A nanobody and its variants against a bacterial MIP18 family-like protein

The starting design is a 117-residue nanobody (VHH), modelled against a largely loop-built surface of a bacterial MIP18 family-like domain-containing protein.

Target sequence: MTPTSEEPLEGTPLIKPSTTDHPLYEKVVEACRTVYDPEIPVNIYDLGLVYTIEISPENDAKIIMTLTAPGCPVAGEMPGWVQDAVACVGGLRDVDVEMTFDPQWGMDMMSDEARLELGFM

Starting design: EVQLVESGGGLVQPGRSLTLSCAASGFTVEDYLMGWYRQAPGKQRELVAAIRDDRINYADSVKGRFTISRDNAKNSIYLQMNSLRPEDTALYYCAAIDLSYGLKFYWGQGTQVTVSS

In silico complex, binder last:
């Protein structure tokens, strides 16, 4: 079953199941859209850096994300930026952000909006 | 080392034109996705125009008014801005995007364009 009905997966890749029907889901997505790599003029969600958003019935959020490259200078800091942004969503109890590089990020994971904003389309 | 140097900004009246220049060193502009971005106060940096492999893309707000071009012999890109409006006021940045591994941006320092009557 797809996470959203007919809408493309905004902020692809979301390659693992996400809790899209949770009441706070869209607010968590918008929080992720406030987070940027300092050198890239597109938010991390539209870049496709968020692989899953899970929100339990107890309102505990788990975010699994990646970076554009494994050696990125902000690798140690960006999970904290995401945690801080998501923690501002009212109604959440705990927020956990996990980094992964499986699968490795690629440019095909960017949303169409990101591609437009970077001049690929 | 990669460097991008913008020039040509200034104060102009609405309806006038400006040409921005970006001189590149440390790489060949023909081999990169090159672009102009702009940032108005309180707003996010946004794409204005991009050029890659002779493909050109423009933001909707500037189509028909702005023209990006590339001069491979001078290793430079340009932005011809016609019919300028107050909403075009921004700091304009030249960017080069290295697509060979990951996604790497190189930015210039920016040149200010102010459109005011």
């Amino acid at each position: 079953m797809t996470p959203t009905s007919e809408e493309p997966l905004e902020g692809t890749p979301l390659i693992k199941p996400s809790t899209t029907d949770h009441p706070l889901y869209e607010k968590v997505v918008e929080a992720c859209r406030t987070v940027y790599d300092p050198e890239i003029p597109v938010n991390i969600y539209d870049l496709g850096l968020v692989y899953t958003i899970e929100i339990s019935p107890e309102n505990d959020a788990k975010i699994i994300m990646t970076l554009t490259a494994p050696g990125c200078p902000v690798a140690g800091e960006m999970p904290g930026w995401v945690q801080d942004a998501v923690a501002c969503v009212g109604g959440l109890r705990d927020v956990d952000v996990e980094m992964t590089f499986d699968p490795q990020w690629g440019m095909d994971m960017m949303s169409d909006e990101a591609r437009l904003e970077l001049g690929f389309m | 080392e990669v460097q991008l140097v913008e020039s040509g900004g200034g104060l102009v009246q609405p309806g006038r034109s400006l040409t921005l220049s970006c001189a590149a060193s440390g790489f060949t502009v023909e081999d990169y996705l090159m672009g102009w971005y702009r940032q108005a106060p309180g707003k996010q940096r946004e794409l204005v125009a991009a050029i890659r492999d002779d493909r050109i893309n423009y933001a909707d707000s500037v189509k028909g008014r702005f023209t990006i071009s590339r001069d491979n012999a001078k290793n430079s890109i340009y932005l011809q801005m016609n019919s300028l409006r107050p909403e075009d006021t921004a700091l304009y940045y030249c960017a080069a995007i290295d697509l060979s591994y990951g996604l790497k941006f190189y930015w210039g320092q920016g040149t200010q364009v102010t459109v005011s009557s």

Numbering runs sequentially along each chain and follows no antibody scheme. The structures and binding effects, however plausible, are computed predictions, not measurements.

In the binder's CDR3 loop, Leu99 lies against target Met107 and Phe120, Leu103 against target Ile40 and Trp105, and Phe105 against target Ile40, Pro41 and Leu118. Leu33 of CDR1 and Ala50 and Asn57 of CDR2 meet the target's tail, Gly119 to Met121. From the framework, Tyr37, Gln44 and Leu47 touch target Pro41, Tyr36 and Glu117 respectively, and Trp107 hydrogen-bonds to the backbone of target Glu39. Each design is made from and compared with the baseline, the best design so far.

With L103Y, binding drops sharply, per the model. Leucine sits against target Ile40 and Trp105, whereas the tyrosine design cannot be placed reliably. A rigid ring with a polar tip may be too long for this nonpolar site.

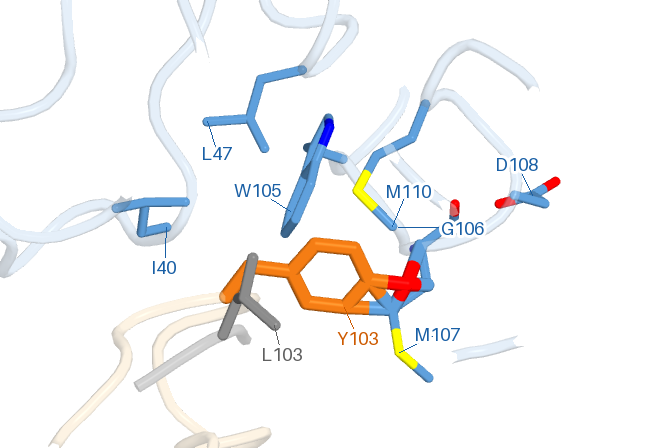
L103Y near target Ile40, Trp105 and Met107, with the old side chain gray, the new one orange and target residues blue. In every panel, a dashed line is a polar contact in that particular model; the text follows the consensus of the predictions, so the two can differ.

The predicted interface for L99F is better than the baseline's. This CDR3 position touches target Met107 and Phe120 both before and after. An aromatic ring may fit more snugly beside a methionine and another ring, though the unchanged contacts cannot confirm it. L99F is carried forward.

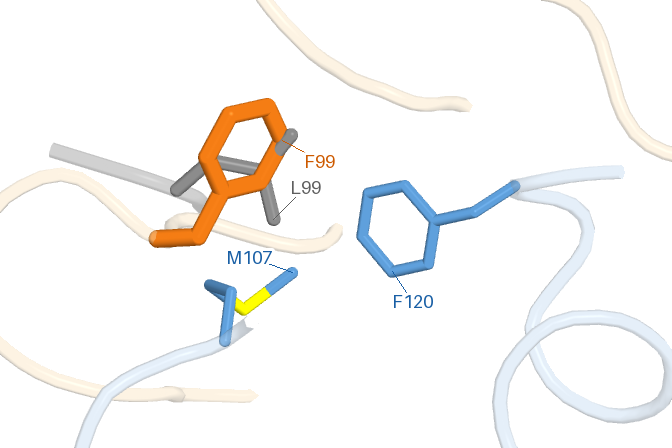
L99F beside target Met107 and Phe120.

The predicted effect of G102H on target engagement is a large reduction. Gly102 in CDR3 only grazes target Thr68 and Trp105, yet with histidine no convincing complex emerges. Glycine needs little room and allows unusual backbone angles, and the loop may depend on either property.

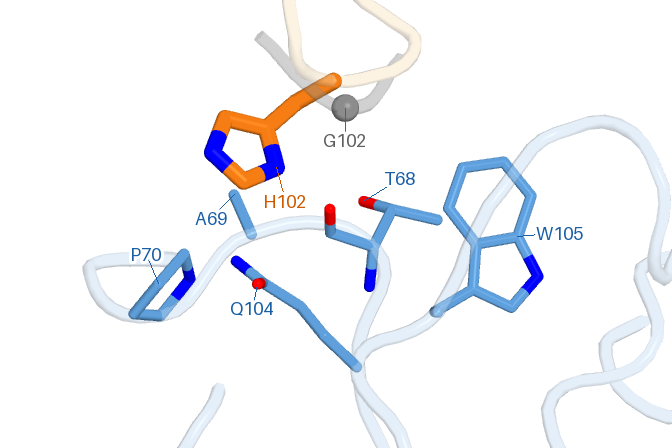
G102H with target Thr68, Ala69, Pro70 and Trp105.

With L33Q+K104H, modelled binding rises. In CDR1, Leu33 rests on target Phe120; glutamine keeps that contact and adds hydrogen bonds to the backbone of target Leu118 and Gly119. In CDR3, Lys104 has no lasting partner, while histidine brushes target Glu39. Binder Ile97 and Tyr101 also gain contacts with target Phe120 and Ala69 respectively, as binder Asn57 leaves target Met121. The new hydrogen bonds are a tempting explanation, but this design cannot separate the two mutations. Both join the baseline.

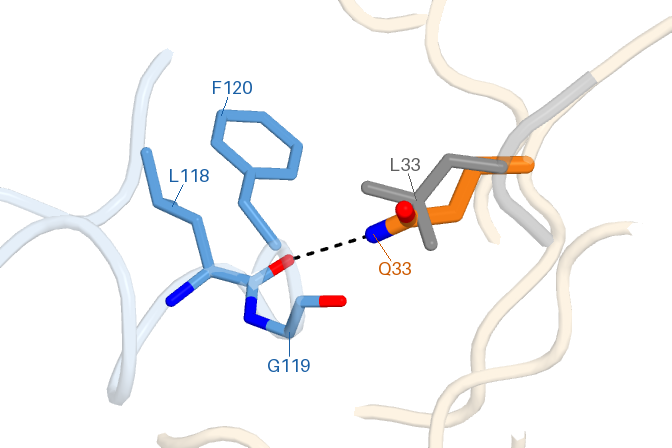
L33Q beside target Leu118, Gly119 and Phe120.

For the reversal F99L, the predicted interface is about equal to the baseline's. Leucine meets target Met107 and Phe120 just as phenylalanine does. The ring's earlier advantage therefore seems to depend on the surrounding sequence, which now includes Gln33 and His104. The baseline keeps Phe99.

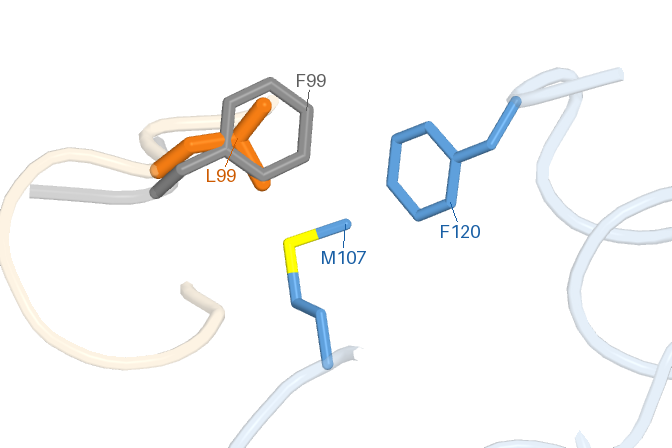
F99L with target Met107 and Phe120.

L103K greatly reduces predicted engagement. The baseline's Leu103 nestles among target Ile40, Thr68 and Trp105, and its backbone hydrogen-bonds to that threonine. The lysine design finds no dependable binding position, probably because burying a charge among mostly nonpolar neighbors costs it its contact with water.

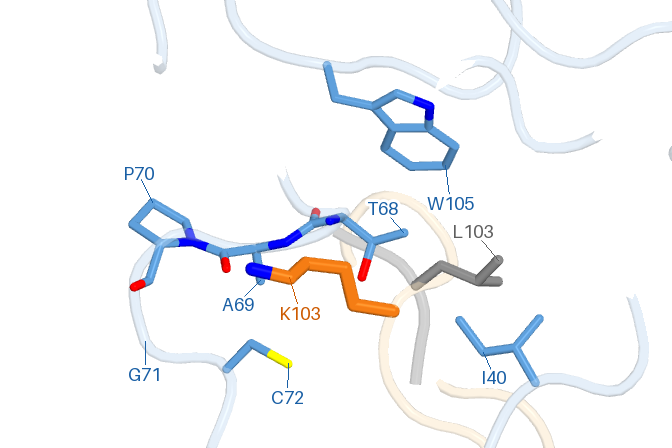
L103K laid onto the baseline's pose, near target Ile40, Thr68 and Trp105.

With F105T, binding falls steeply in the model. This CDR3 phenylalanine spans target Ile40, Pro41 and Leu118, linking two segments far apart in sequence. Threonine leaves the binder's placement uncertain, and is presumably too short and polar to cover that patch.

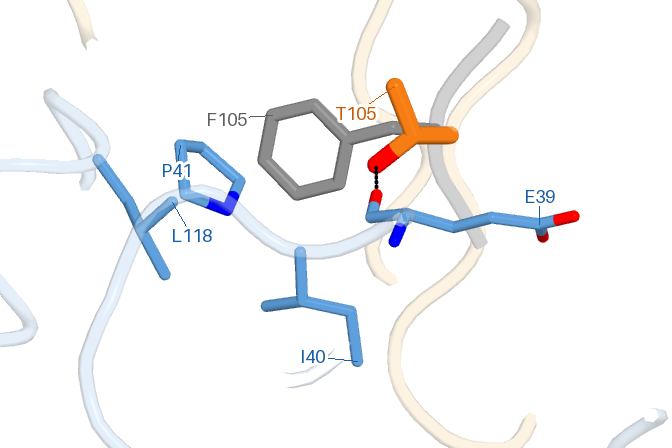
F105T near target Glu39, Ile40, Pro41 and Leu118.

The interface for F105H is expected to be far worse than the baseline's. Histidine still offers a flat ring to target Ile40, Pro41 and Leu118, but the model settles on no trustworthy arrangement. A ring alone seems insufficient when it is smaller and more polar.

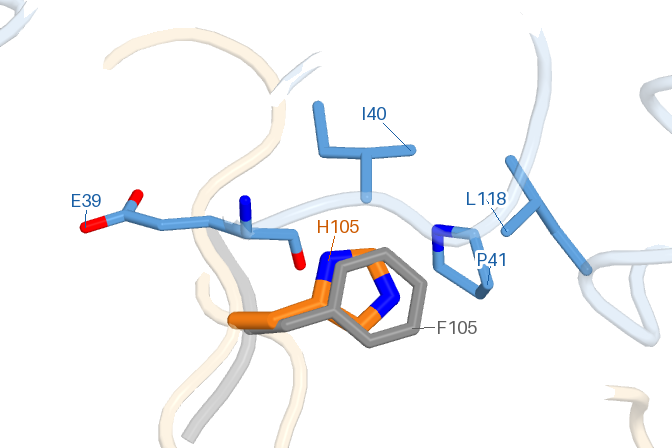
F105H with target Glu39, Ile40, Pro41 and Leu118.

Q33F leaves predicted engagement comparable to the baseline's. Glutamine's hydrogen bonds to the target backbone disappear, and phenylalanine lies against target Gly119 and Phe120. Binder Leu47 picks up target Leu118 and Gly119, binder Leu103 trades packing against target Thr68 for Met107, and binder Tyr37 loses target Pro41. New packing may offset the lost bonds. Gln33 stays.

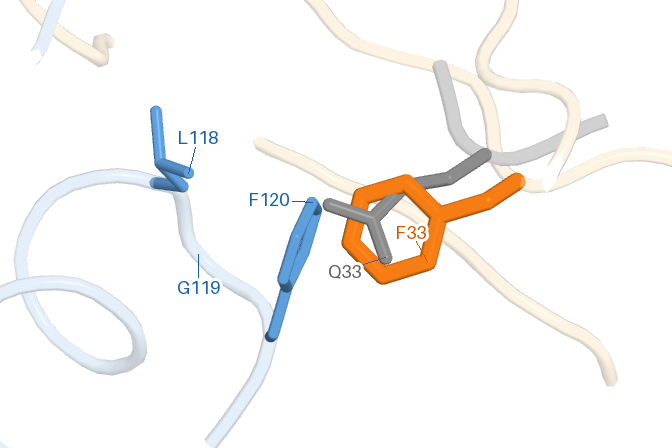
Q33F beside target Leu118, Gly119 and Phe120.

With Y101W+L103F, computed binding drops. Tyr101 in CDR3 covers target Ala69 and Pro70, whereas tryptophan only skims the alanine. Binder Phe103 keeps leucine's neighbors and also reaches target Met107, Leu118 and Phe120, but loses the backbone hydrogen bond to target Thr68. Either mutation could be responsible, and touching more residues need not mean fitting better.

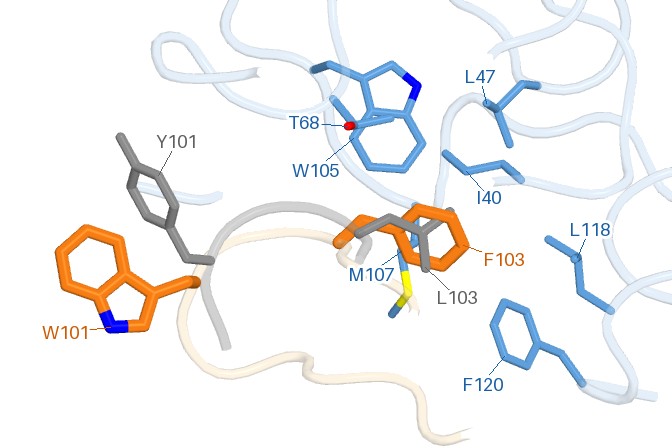
Y101W+L103F with target Ile40, Thr68, Trp105, Met107, Leu118 and Phe120.

The predicted interface for N57T is worse than the baseline's. Asn57 in CDR2 hydrogen-bonds to the backbone of target Gly119, while threonine makes only glancing contact with target Gly119 and Met121. Threonine is polar too, but its hydroxyl sits closer to its own backbone and probably cannot reach.

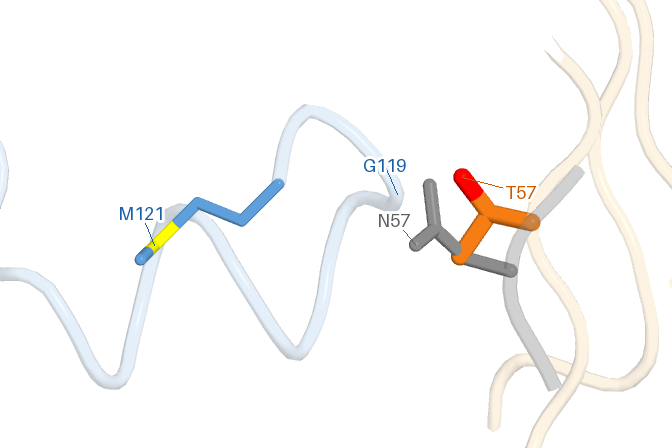
N57T near target Gly119 and Met121.

L103I improves predicted engagement. Isoleucine keeps leucine's contacts with target Ile40, Thr68 and Trp105, including the backbone hydrogen bond. The differences lie elsewhere: binder Tyr37 and Leu47 gain hydrogen bonds to target Glu117, and binder Asn57 moves its bond from the backbone of target Gly119 to that of Met121. Binder Gln33 gives up its bond to target Gly119 and its contact with Phe120. Branching nearer the backbone may subtly reseat the nanobody without sacrificing hydrophobicity. L103I is carried forward.

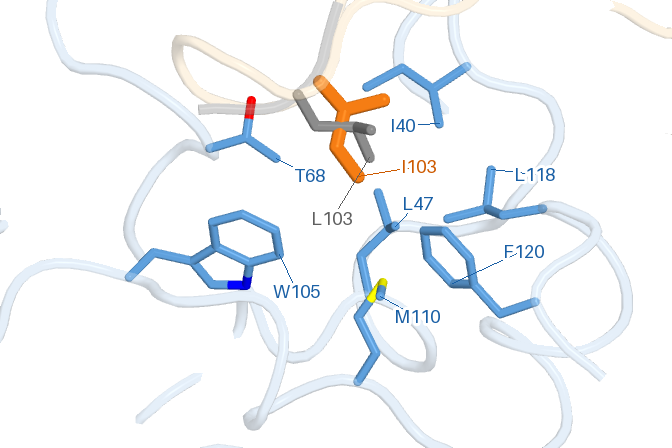
L103I among target Ile40, Thr68, Trp105, Met110 and Leu118.

With F105R, binding drops heavily, per the model. The binder's phenylalanine now touches target Glu39 as well as Ile40, Pro41 and Leu118. Arginine could in principle pair with that glutamate, but no credible complex results, suggesting that covering the nonpolar patch matters more.

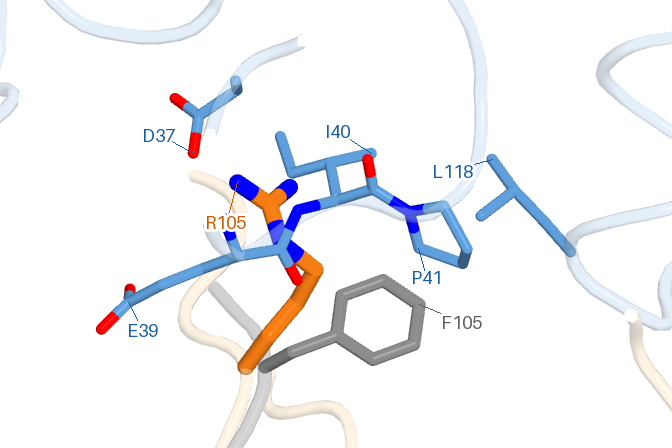
F105R laid onto the baseline's pose, near target Asp37, Glu39, Ile40, Pro41 and Leu118.

For Q33L, the modelled interface is far worse than the baseline's. Glutamine's hydrogen bond to the backbone of target Leu118 gives way to contact with target Phe120. Binder Ile103 also loses target Ile40, and binder His104 and Phe105 lose their respective hydrogen bond and contact with target Glu39, although binder Asn57 regains its bond to target Gly119. This reversal isolates position 33 and supports glutamine over leucine. Since phenylalanine was tolerated earlier, leucine may suffer from offering neither a hydrogen bond nor a broad ring.

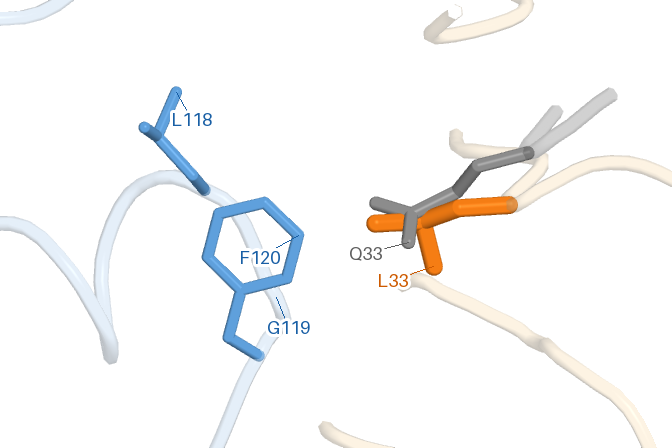
Q33L beside target Leu118, Gly119 and Phe120.

The predicted effect of F105L is reduced engagement. Leucine still meets target Ile40, Pro41 and Leu118, but not Glu39. Binder Gln33 and Ile103 gain target Phe120 and Met110 respectively, and binder Asn57 switches its bond from target Met121 to Gly119. Leucine plausibly has suitable chemistry but less surface than the ring, which would explain a milder loss than with the polar replacements.

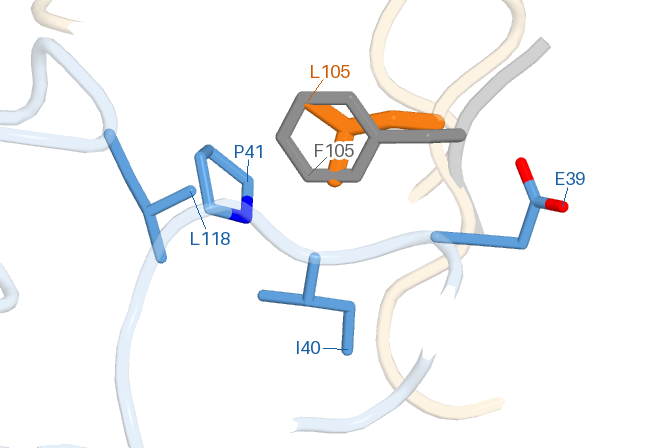
F105L near target Glu39, Ile40, Pro41 and Leu118.

With I97F+F99M, both in CDR3, modelled binding declines. Phe97 presses on target Leu118, which isoleucine scarcely reaches, and Met99 retains target Met107 and Phe120. Binder Tyr101 loses target Pro70, binder Gln33 gains target Phe120, and binder Asn57 again exchanges its bond to target Met121 for Gly119. Added bulk may displace the loop, or flexible methionine may fit less well; the two effects cannot be told apart.

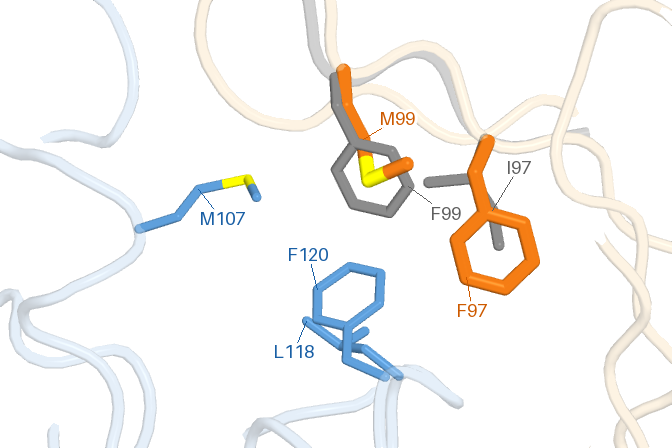
I97F+F99M with target Met107, Leu118 and Phe120.

The interface for F105Y is predicted to be far worse than the baseline's. Tyrosine keeps target Ile40, Pro41 and Leu118 but loses Glu39, and binder Asn57 loses its bond to target Met121. These modest changes do not explain so large a fall. Perhaps the added hydroxyl lacks room or a hydrogen-bonding partner.

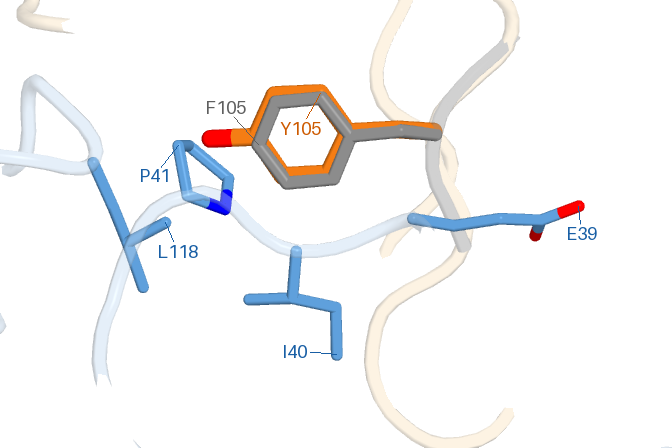
F105Y beside target Glu39, Ile40, Pro41 and Leu118.

The best design overall carries L33Q+L99F+L103I+K104H. It ranks far above the start in predicted binding, and its interface is modelled with moderate confidence.

Final design: EVQLVESGGGLVQPGRSLTLSCAASGFTVEDYQMGWYRQAPGKQRELVAAIRDDRINYADSVKGRFTISRDNAKNSIYLQMNSLRPEDTALYYCAAIDFSYGIHFYWGQGTQVTVSS

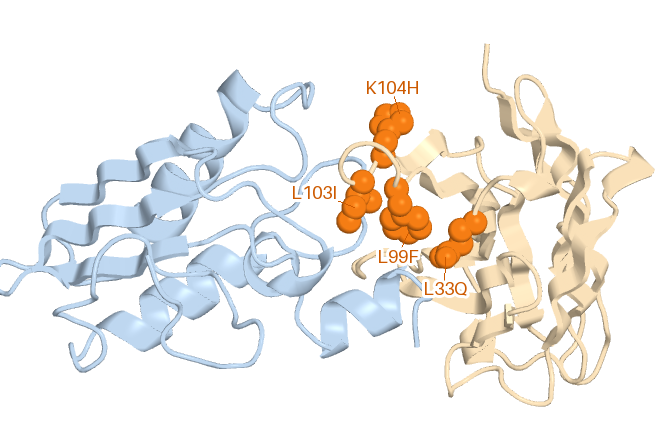
The whole final complex, with the target pale blue, the binder pale orange and side chains that differ from the start as orange spheres.

The predictions favor a binder whose CDR3 fits the target's nonpolar surface closely. Position 105 prefers phenylalanine over target Ile40, Pro41 and Leu118, with leucine second and even tyrosine far behind. Position 103 prefers a medium aliphatic side chain, isoleucine ahead of leucine, against target Ile40, Thr68 and Trp105. Position 99 is more forgiving, taking phenylalanine or leucine beside target Met107 and Phe120.

Along the target's tail, the predictions favor amides that reach its backbone: asparagine at binder position 57 and glutamine at 33, where phenylalanine did about as well in one background. They argue against polar or charged side chains at binder positions 103 and 105, histidine in place of Gly102, leucine at 33 and threonine at 57.